Mutating a minibinder against cyclic pyranopterin monophosphate synthase

The target was cyclic pyranopterin monophosphate synthase from Entelegynae.

Target sequence: MHFVYTHGFDWWISIEIQNKSMFHFIPSAKVCHSTILVPSINQNRIAVRAFCTIKSDSEIALTHTNQEGKMKMVDIGSKSPSIRIAEAEARVHLGPVAFELVKQNKIKKGDVLSLANFAGIMAAKRTPDLIPLCHNVQIDHVNLNLTLNSTTQEVIIKSHVKACDKTGVEMEALTSVSIAALTVYDMCKAVSKDITIKSVRLLLKSGGKNDYTRTC

Starting binder: MVEELLKHLFKYVKSIQESFENGELTEEEILDWLKILIRALNFVADDSDDGDEINDIIDDARELADAAIAGDEDEAKKLFKKILKKIKKLLQ

This is the structural model for those sequences.
Amino acid sequence: MHFVYTHGFDWWISIEIQNKSMFHFIPSAKVCHSTILVPSINQNRIAVRAFCTIKSDSEIALTHTNQEGKMKMVDIGSKSPSIRIAEAEARVHLGPVAFELVKQNKIKKGDVLSLANFAGIMAAKRTPDLIPLCHNVQIDHVNLNLTLNSTTQEVIIKSHVKACDKTGVEMEALTSVSIAALTVYDMCKAVSKDITIKSVRLLLKSGGKNDYTRTC
Amino acid sequence: MVEELLKHLFKYVKSIQESFENGELTEEEILDWLKILIRALNFVADDSDDGDEINDIIDDARELADAAIAGDEDEAKKLFKKILKKIKKLLQ
């Protein structure tokens, strides 16, 4: 798998995984402050190459193999844009003490639900920066709903993402609730070390070839 | 999208104001809060046509940090109200 970035003055870390069972540390002759150590997997060597990069605002995504079995970019030019909707859910178990403090809005770092909501919207917009194979999508709308379940002592986080594009927005919806869940964790961690993100899951996807609605 | 971000940021700032007025925050906690606020406002400013107005709010947040360091509780309360008023104006 190869990642290729169109650059101005950006420095990049390139990771090549060849399914080899070796730990690799790569000393860089031009290291600016970036080094990645990747453990070996099974009998295959994982080669890690680290170098300092000045980030470019240009990106190229590589996803599928061509007829010759080599990786190539997905040709999205053959698809028509359509209205794409996705919804996702995360559940964060807080336990009794953290749950009550969130419910009363008494967490010292501030309103947990509001900041997590902010972070989730931000994450949806930053998804191409975080998920390497995602296309840059112009999101028309992102909304999060965070609710408290007293029975399970959970924060239930739901996202709704809408765009008009040639590719779906399920990753934006999933990334949104994931980062919102991590923000809940971070704001409450001083109160409890047992906070658990119980699930992150897709609820709905529509507007593409194969729609999805979670029934359970 | 900027409106949803500012709405949630408004609620966040209001929660910190309430904790401050109840005497529940130390100077160090207020400064940590202000780092979060300034980061959030910078993100909003990058996506907004209201960049100059948001930068004014960031300046108020820096003045709030100065007031917190000086122990000037009256100035800090004034700056909290000013920040909230400016965010609310952007939501209209």

Every structure here, and every gain, loss or tie in binding, is a computed estimate rather than a measurement.

1. Y12L and S15T changed the binder's first helix. Y12 had hydrogen-bonded to the target's K109 backbone and touched G110, D111 and L115; S15 had hydrogen-bonded to the target's D111 backbone. The starting design, our first reference, was predicted to remain by far the better binder. The variant had no reliable placement, perhaps because leucine cannot donate tyrosine's hydrogen bond, although threonine could share the blame.

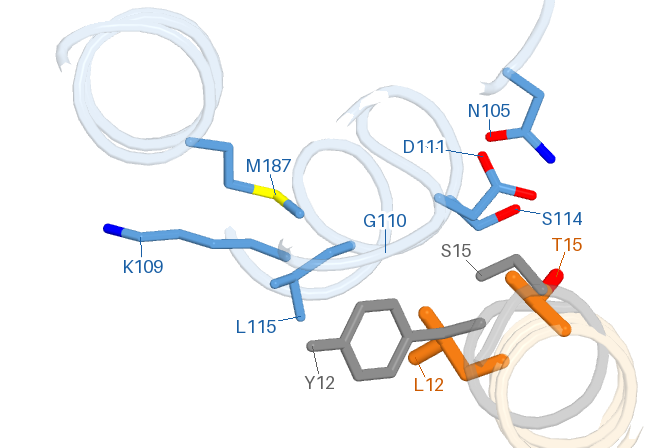
Y12L and S15T near target K109, G110 and D111, with old side chains gray, new ones orange and target residues blue. These views use one predicted model apiece and draw its polar contacts as dashes; the text counts only contacts that most of the models share.

2. Y12R alone replaced the same tyrosine lying against the target's K109–D111 loop. Predicted binding fell sharply, and the binding mode became uncertain. Arginine can donate hydrogen bonds, so the site probably also needs a broad ring or dislikes positive charge beside target K109.

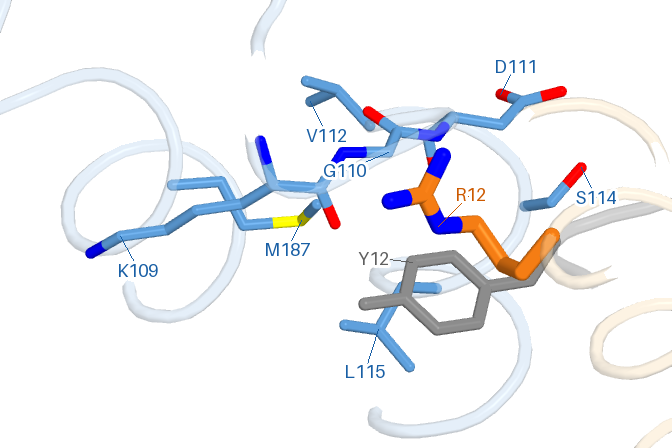
Y12R near target K109, G110, D111 and L115.

3. A40L enlarged a second-helix residue that touched target F118. Versus the reference, this variant was predicted to bind far more strongly. The binder shifted, L40 kept the F118 contact, binder D47 packed against target K125, and binder I36 left target L115. Leucine probably filled hydrophobic space that alanine had left empty. This became the reference.

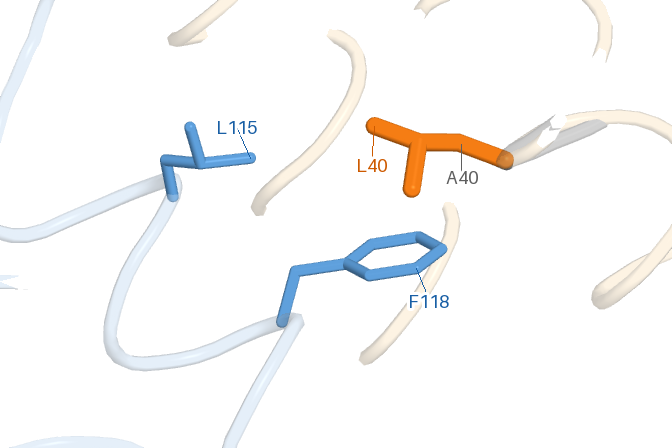
A40L beside target L115 and F118.

4. G23F altered a loop residue with no steady target contact, and E29D shortened a second-helix residue that formed a salt bridge with target K108. Our model estimated essentially unchanged binding, so the reference stayed. In a shifted pose, D29 kept the bridge and F23 lay against target K106 and K108. Extra contact evidently need not bring a predicted gain.

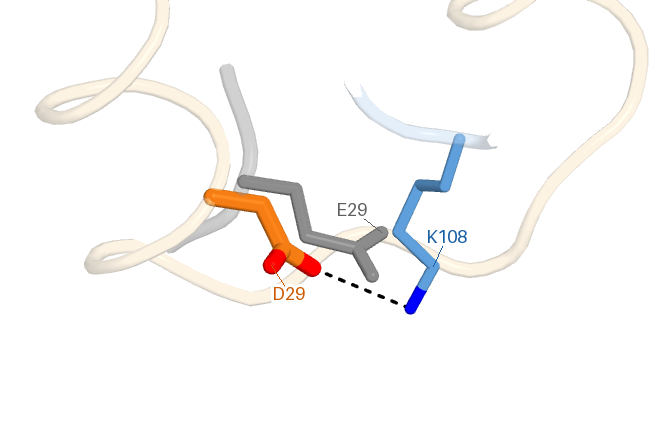
E29D beside target K108.

5. L5I, E29D and F43Y came together. L5 had touched target F118 and I121, E29 had paired with K108, and F43 had lain across F118, M122, K125 and R126. The combination was predicted to weaken binding greatly. As the binder shifted, I5 and D29 kept their partners, but Y43 lost target K125 and R126. The added hydroxyl may have fitted poorly, though it was not tested alone.

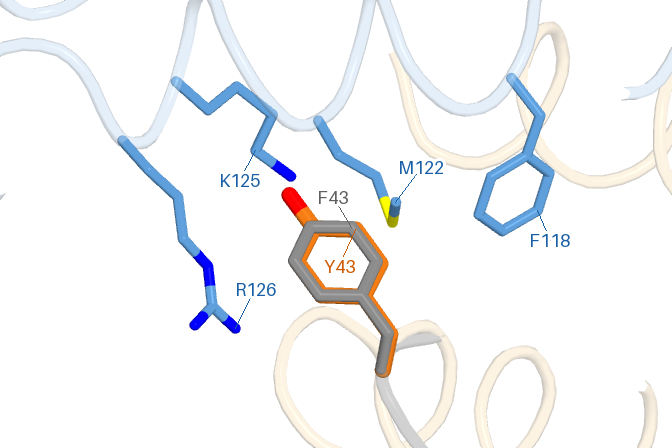
F43Y near target F118, M122, K125 and R126.

6. L5F and L9A replaced first-helix leucines that both touched target F118, with L5 also reaching I121. The computed outcome was strongly negative for binding. No dependable complex emerged. Phenylalanine may have crowded the surface, or alanine may have left a gap.

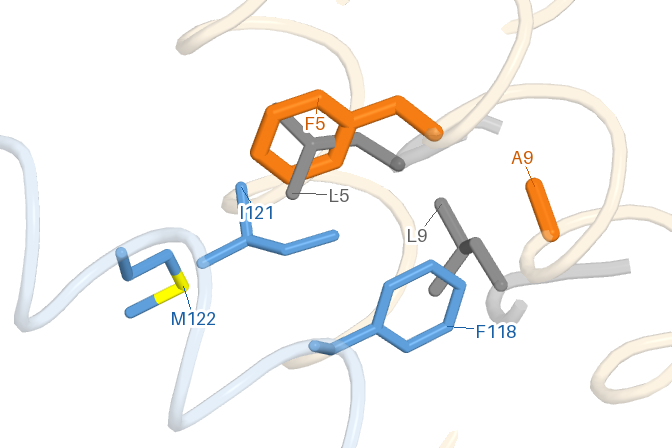
L5F and L9A near target F118, I121 and M122.

7. H8F replaced a histidine hydrogen-bonded to target N117, while I36F enlarged a residue without steady target contact. With these mutations, the binder was expected to fall far behind the reference. Its position became uncertain. Phenylalanine cannot make histidine's hydrogen bond, but added bulk at position 36 was another possible cause.

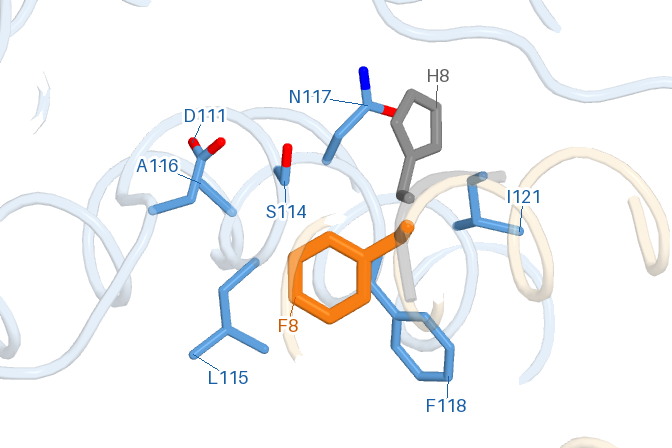
H8F near target S114, N117 and F118.

8. E4F, L5N and F43Y changed a residue that grazed target I121 and N143, the leucine on F118 and I121, and the ring on M122 and its neighbours. Predicted binding was much reduced. No trustworthy pose remained to explain why, although polar asparagine seems a poor partner for a hydrophobic patch.

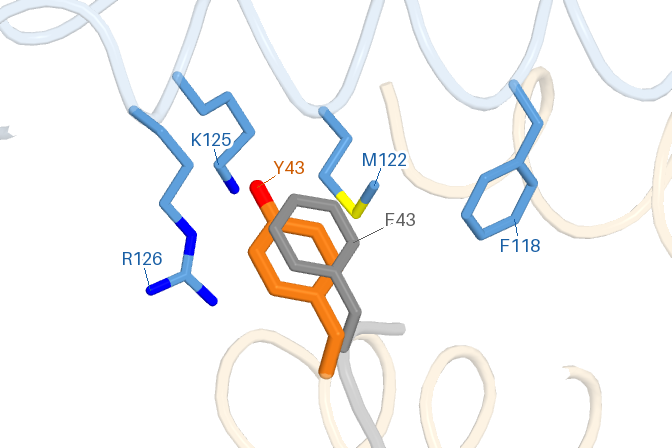
F43Y near target F118, M122, K125 and R126.

9. L5M alone replaced the leucine on target F118 and I121. The variant was predicted to bind about as well as the reference, which was retained. Methionine kept the same partners, suggesting that a flexible hydrophobic chain could do leucine's job.

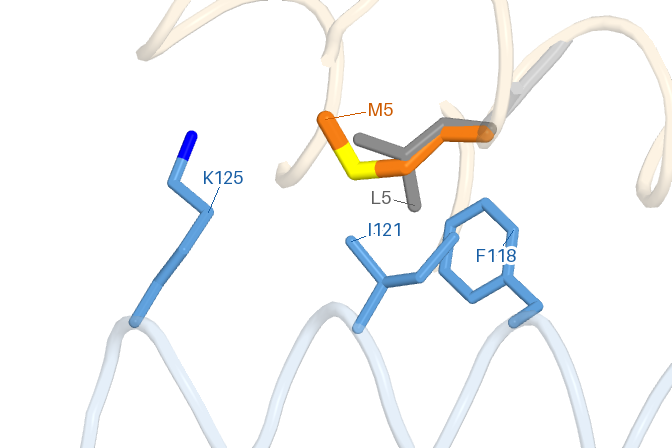
L5M near target F118, I121 and K125.

10. H8D put an acid in place of the histidine bonded to target N117. Our model estimated diminished binding. D8 still bonded to N117 and also reached target S114 and F118, but binder M1 lost target I139, and binder D47 lost its packing on target K125. Those losses, or the cost of partly burying a charge, may have outweighed the new contacts.

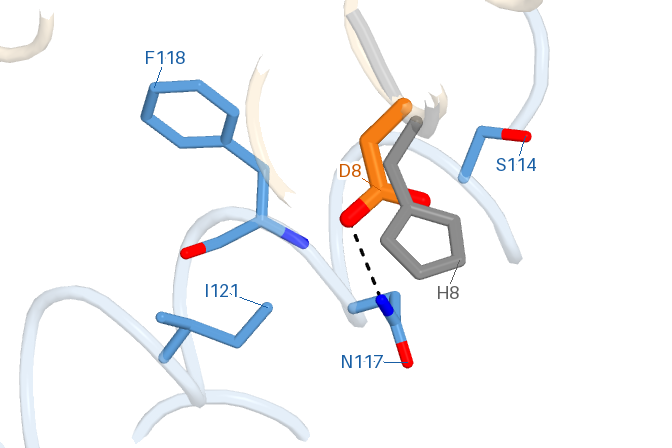
H8D near target S114, N117, F118 and I121.

11. S15L removed the serine that touched target G110 and bonded to the D111 backbone; E24L changed a loop residue that only brushed target K108. The pair was predicted to weaken binding severely. The variant found no convincing placement. As with step 1, this suggested, without isolating the effect, that position 15 needed a very small polar side chain.

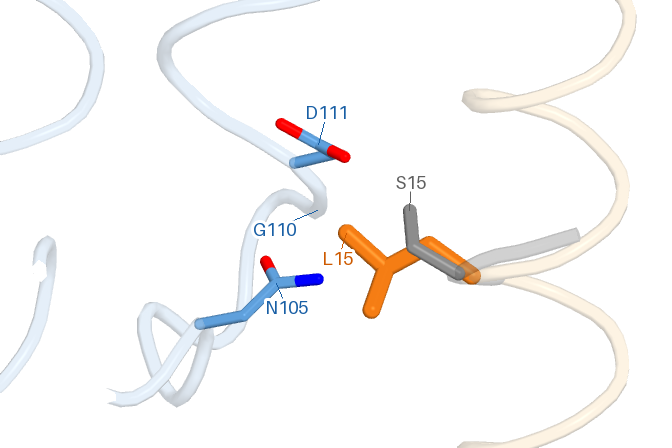
S15L near target N105, G110 and D111.

12. E29R reversed the charge facing target K108, and D32P changed a second-helix residue with no steady target contact. The computed effect on binding was negative. Neither new residue held on to the target, so the salt bridge was gone. Arginine would be expected to repel lysine, and proline may also have distorted the helix.

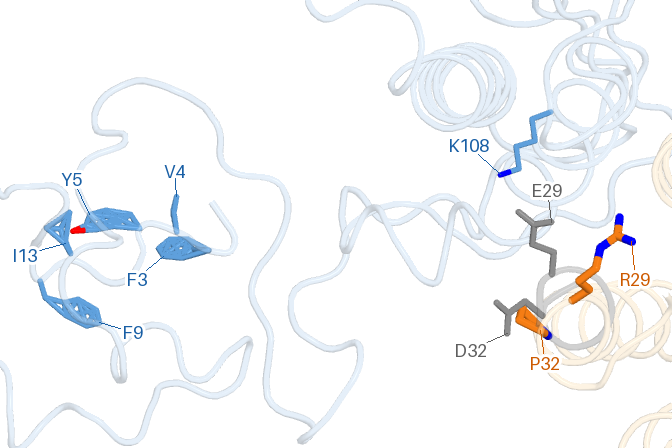
E29R and D32P with target K108 and nearby F3, V4, Y5, F9 and I13.

13. Y12W, L25Q and I69V changed the tyrosine bonded to the target's K109 backbone, a loop residue that skimmed K108, and a third-helix residue without steady target contact. The variant was predicted to outperform the reference and replaced it. W12 kept the backbone bond and packing on target G110 and L115, Q25 bonded to the target's K108 backbone, and binder W33 met target K109. Tryptophan offers both a ring and a donor, but its contribution could not be separated from the others.

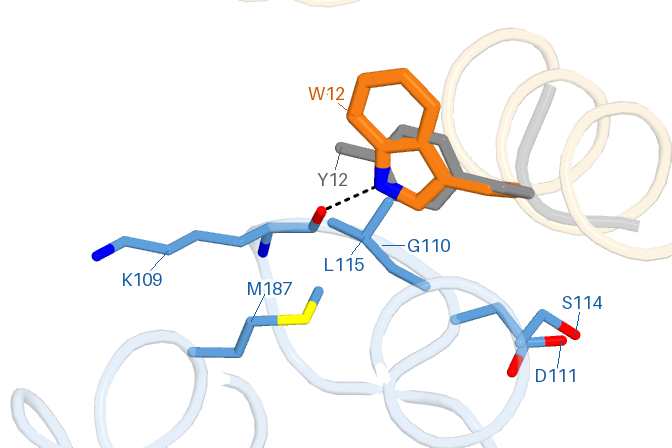
Y12W near target K109, G110, D111 and L115.

14. L5M returned at the position touching target F118 and I121, joined by W33F, which shrank the ring against target K109. Predicted binding improved, making this the reference. M5 kept leucine's partners and F33 made no steady contact, while binder I16 reached target G110 and the backbone of binder E24 bonded to target K108. Since L5M had been neutral in step 9, the smaller ring may have let this region settle, though W33F was never tried alone.

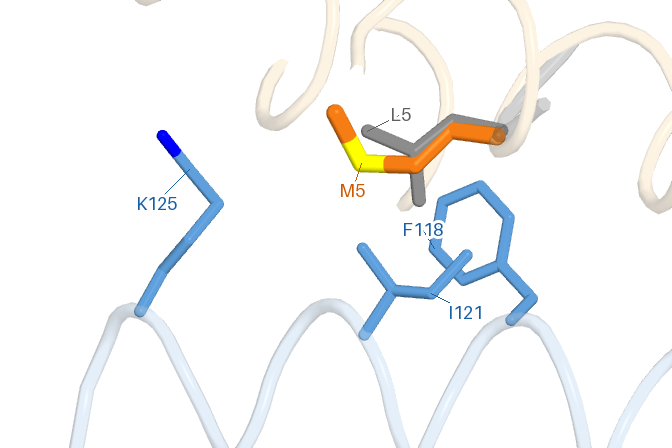
L5M near target F118, I121 and K125.

15. K11D, L40M and V44M changed a residue at the fringe of target D111 and S114, the leucine on F118 and M122, and the valine on F118. The variant was predicted to bind far more weakly than the reference. M40 traded target M122 for L115, M44 stayed on F118, and D11 remained peripheral. The methionines may have packed less snugly, or D11 may have repelled target D111.

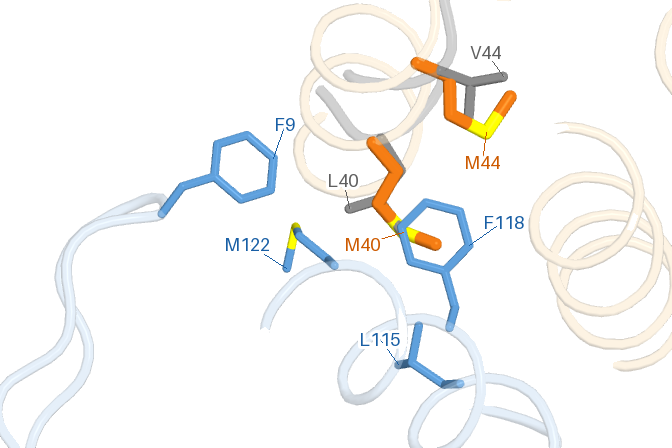
L40M and V44M near target L115, F118 and M122.

16. E29D again shortened the partner of target K108, this time with V69R, which had no steady target contact. Our model estimated no real change in binding, and the reference stood. D29 preserved the salt bridge, although binder E24 lost its backbone bond to K108. Together with step 4, this suggested that either acid would serve.

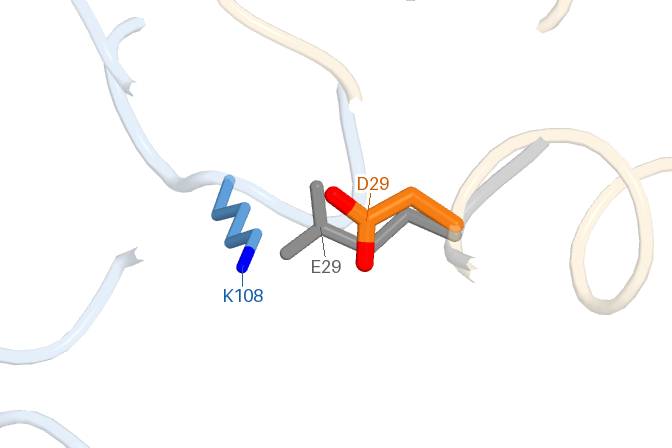
E29D beside target K108.

17. E4D, L40F and F43H changed the residue grazing target I121 and the hydrophobic pair covering F118 and M122. They were predicted to weaken binding substantially. D4 stayed marginal and F40 added target L115, but H43 kept only M122, losing F118, K125 and R126. The smaller, more polar ring was a plausible cause, as was crowding by F40.

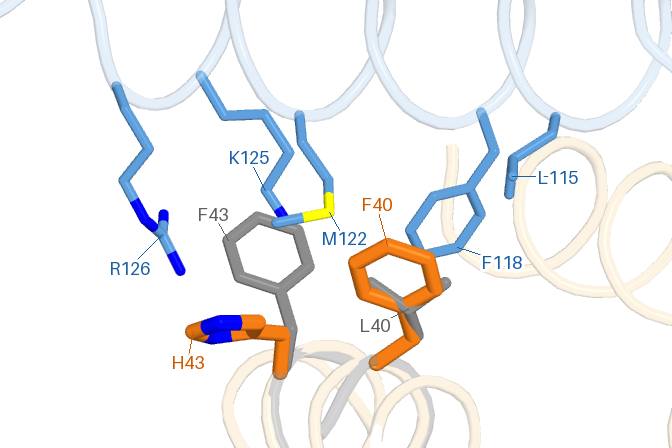
F43H and L40F near target L115, F118, M122, K125 and R126.

18. W12Y, Q25G and F43Y replaced the residues bonded to the target's K109 and K108 backbones and the ring spanning F118, M122, K125 and R126. The computed outcome was a large loss of binding. Y12 kept tryptophan's contacts, but G25 let go of the target. Y43 gained a hydrogen bond to target R126 while losing F118 and K125, and binder I16 and E24 also lost their contacts. A looser loop and a displaced ring probably both contributed.

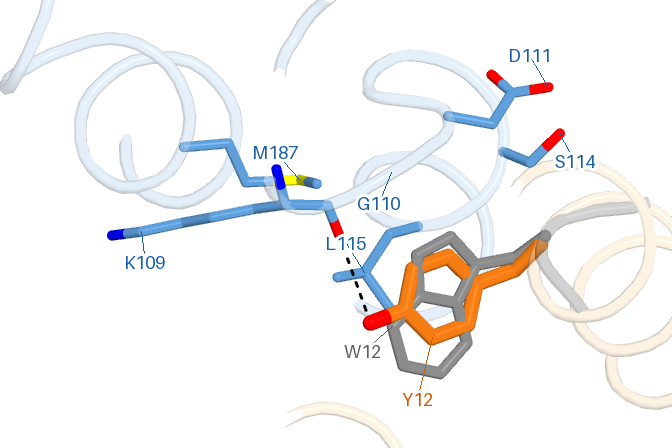
W12Y near target K109, G110, D111 and L115.

The best design came from step 14. It carried L5M, Y12W, L25Q, W33F, A40L and I69V, and was predicted to bind far better than the start, with a confidently modelled interface.

Final binder: MVEEMLKHLFKWVKSIQESFENGEQTEEEILDFLKILIRLLNFVADDSDDGDEINDIIDDARELADAAVAGDEDEAKKLFKKILKKIKKLLQ

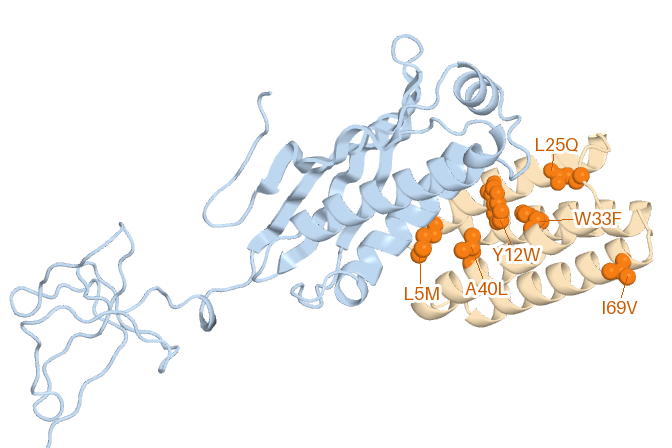
The final complex, with the target pale blue, the binder pale orange and side chains that differ from the start as orange spheres.

The predictions favored hydrophobic cover for the target's helical patch around F118, I121 and M122: leucine or methionine at binder position 5, leucine at 9 and 40, valine at 44 and phenylalanine at 43. Leucine at 40 was the clearest single gain. Every variant with tyrosine or histidine at 43 was predicted to be much weaker, though always alongside other mutations.

Along the target's K108–D111 loop, the predictions favored backbone hydrogen bonds from tryptophan or tyrosine at binder position 12, serine at 15 and glutamine at 25, with phenylalanine nearby at 33. Binder H8 suited target N117, while acids at 29 and 47 paired with target K108 and K125. They argued against arginine at 12 and aspartate at 8 and, less directly, against larger residues at 15, a polar residue at 5, positive charge at 29 and proline within the second helix.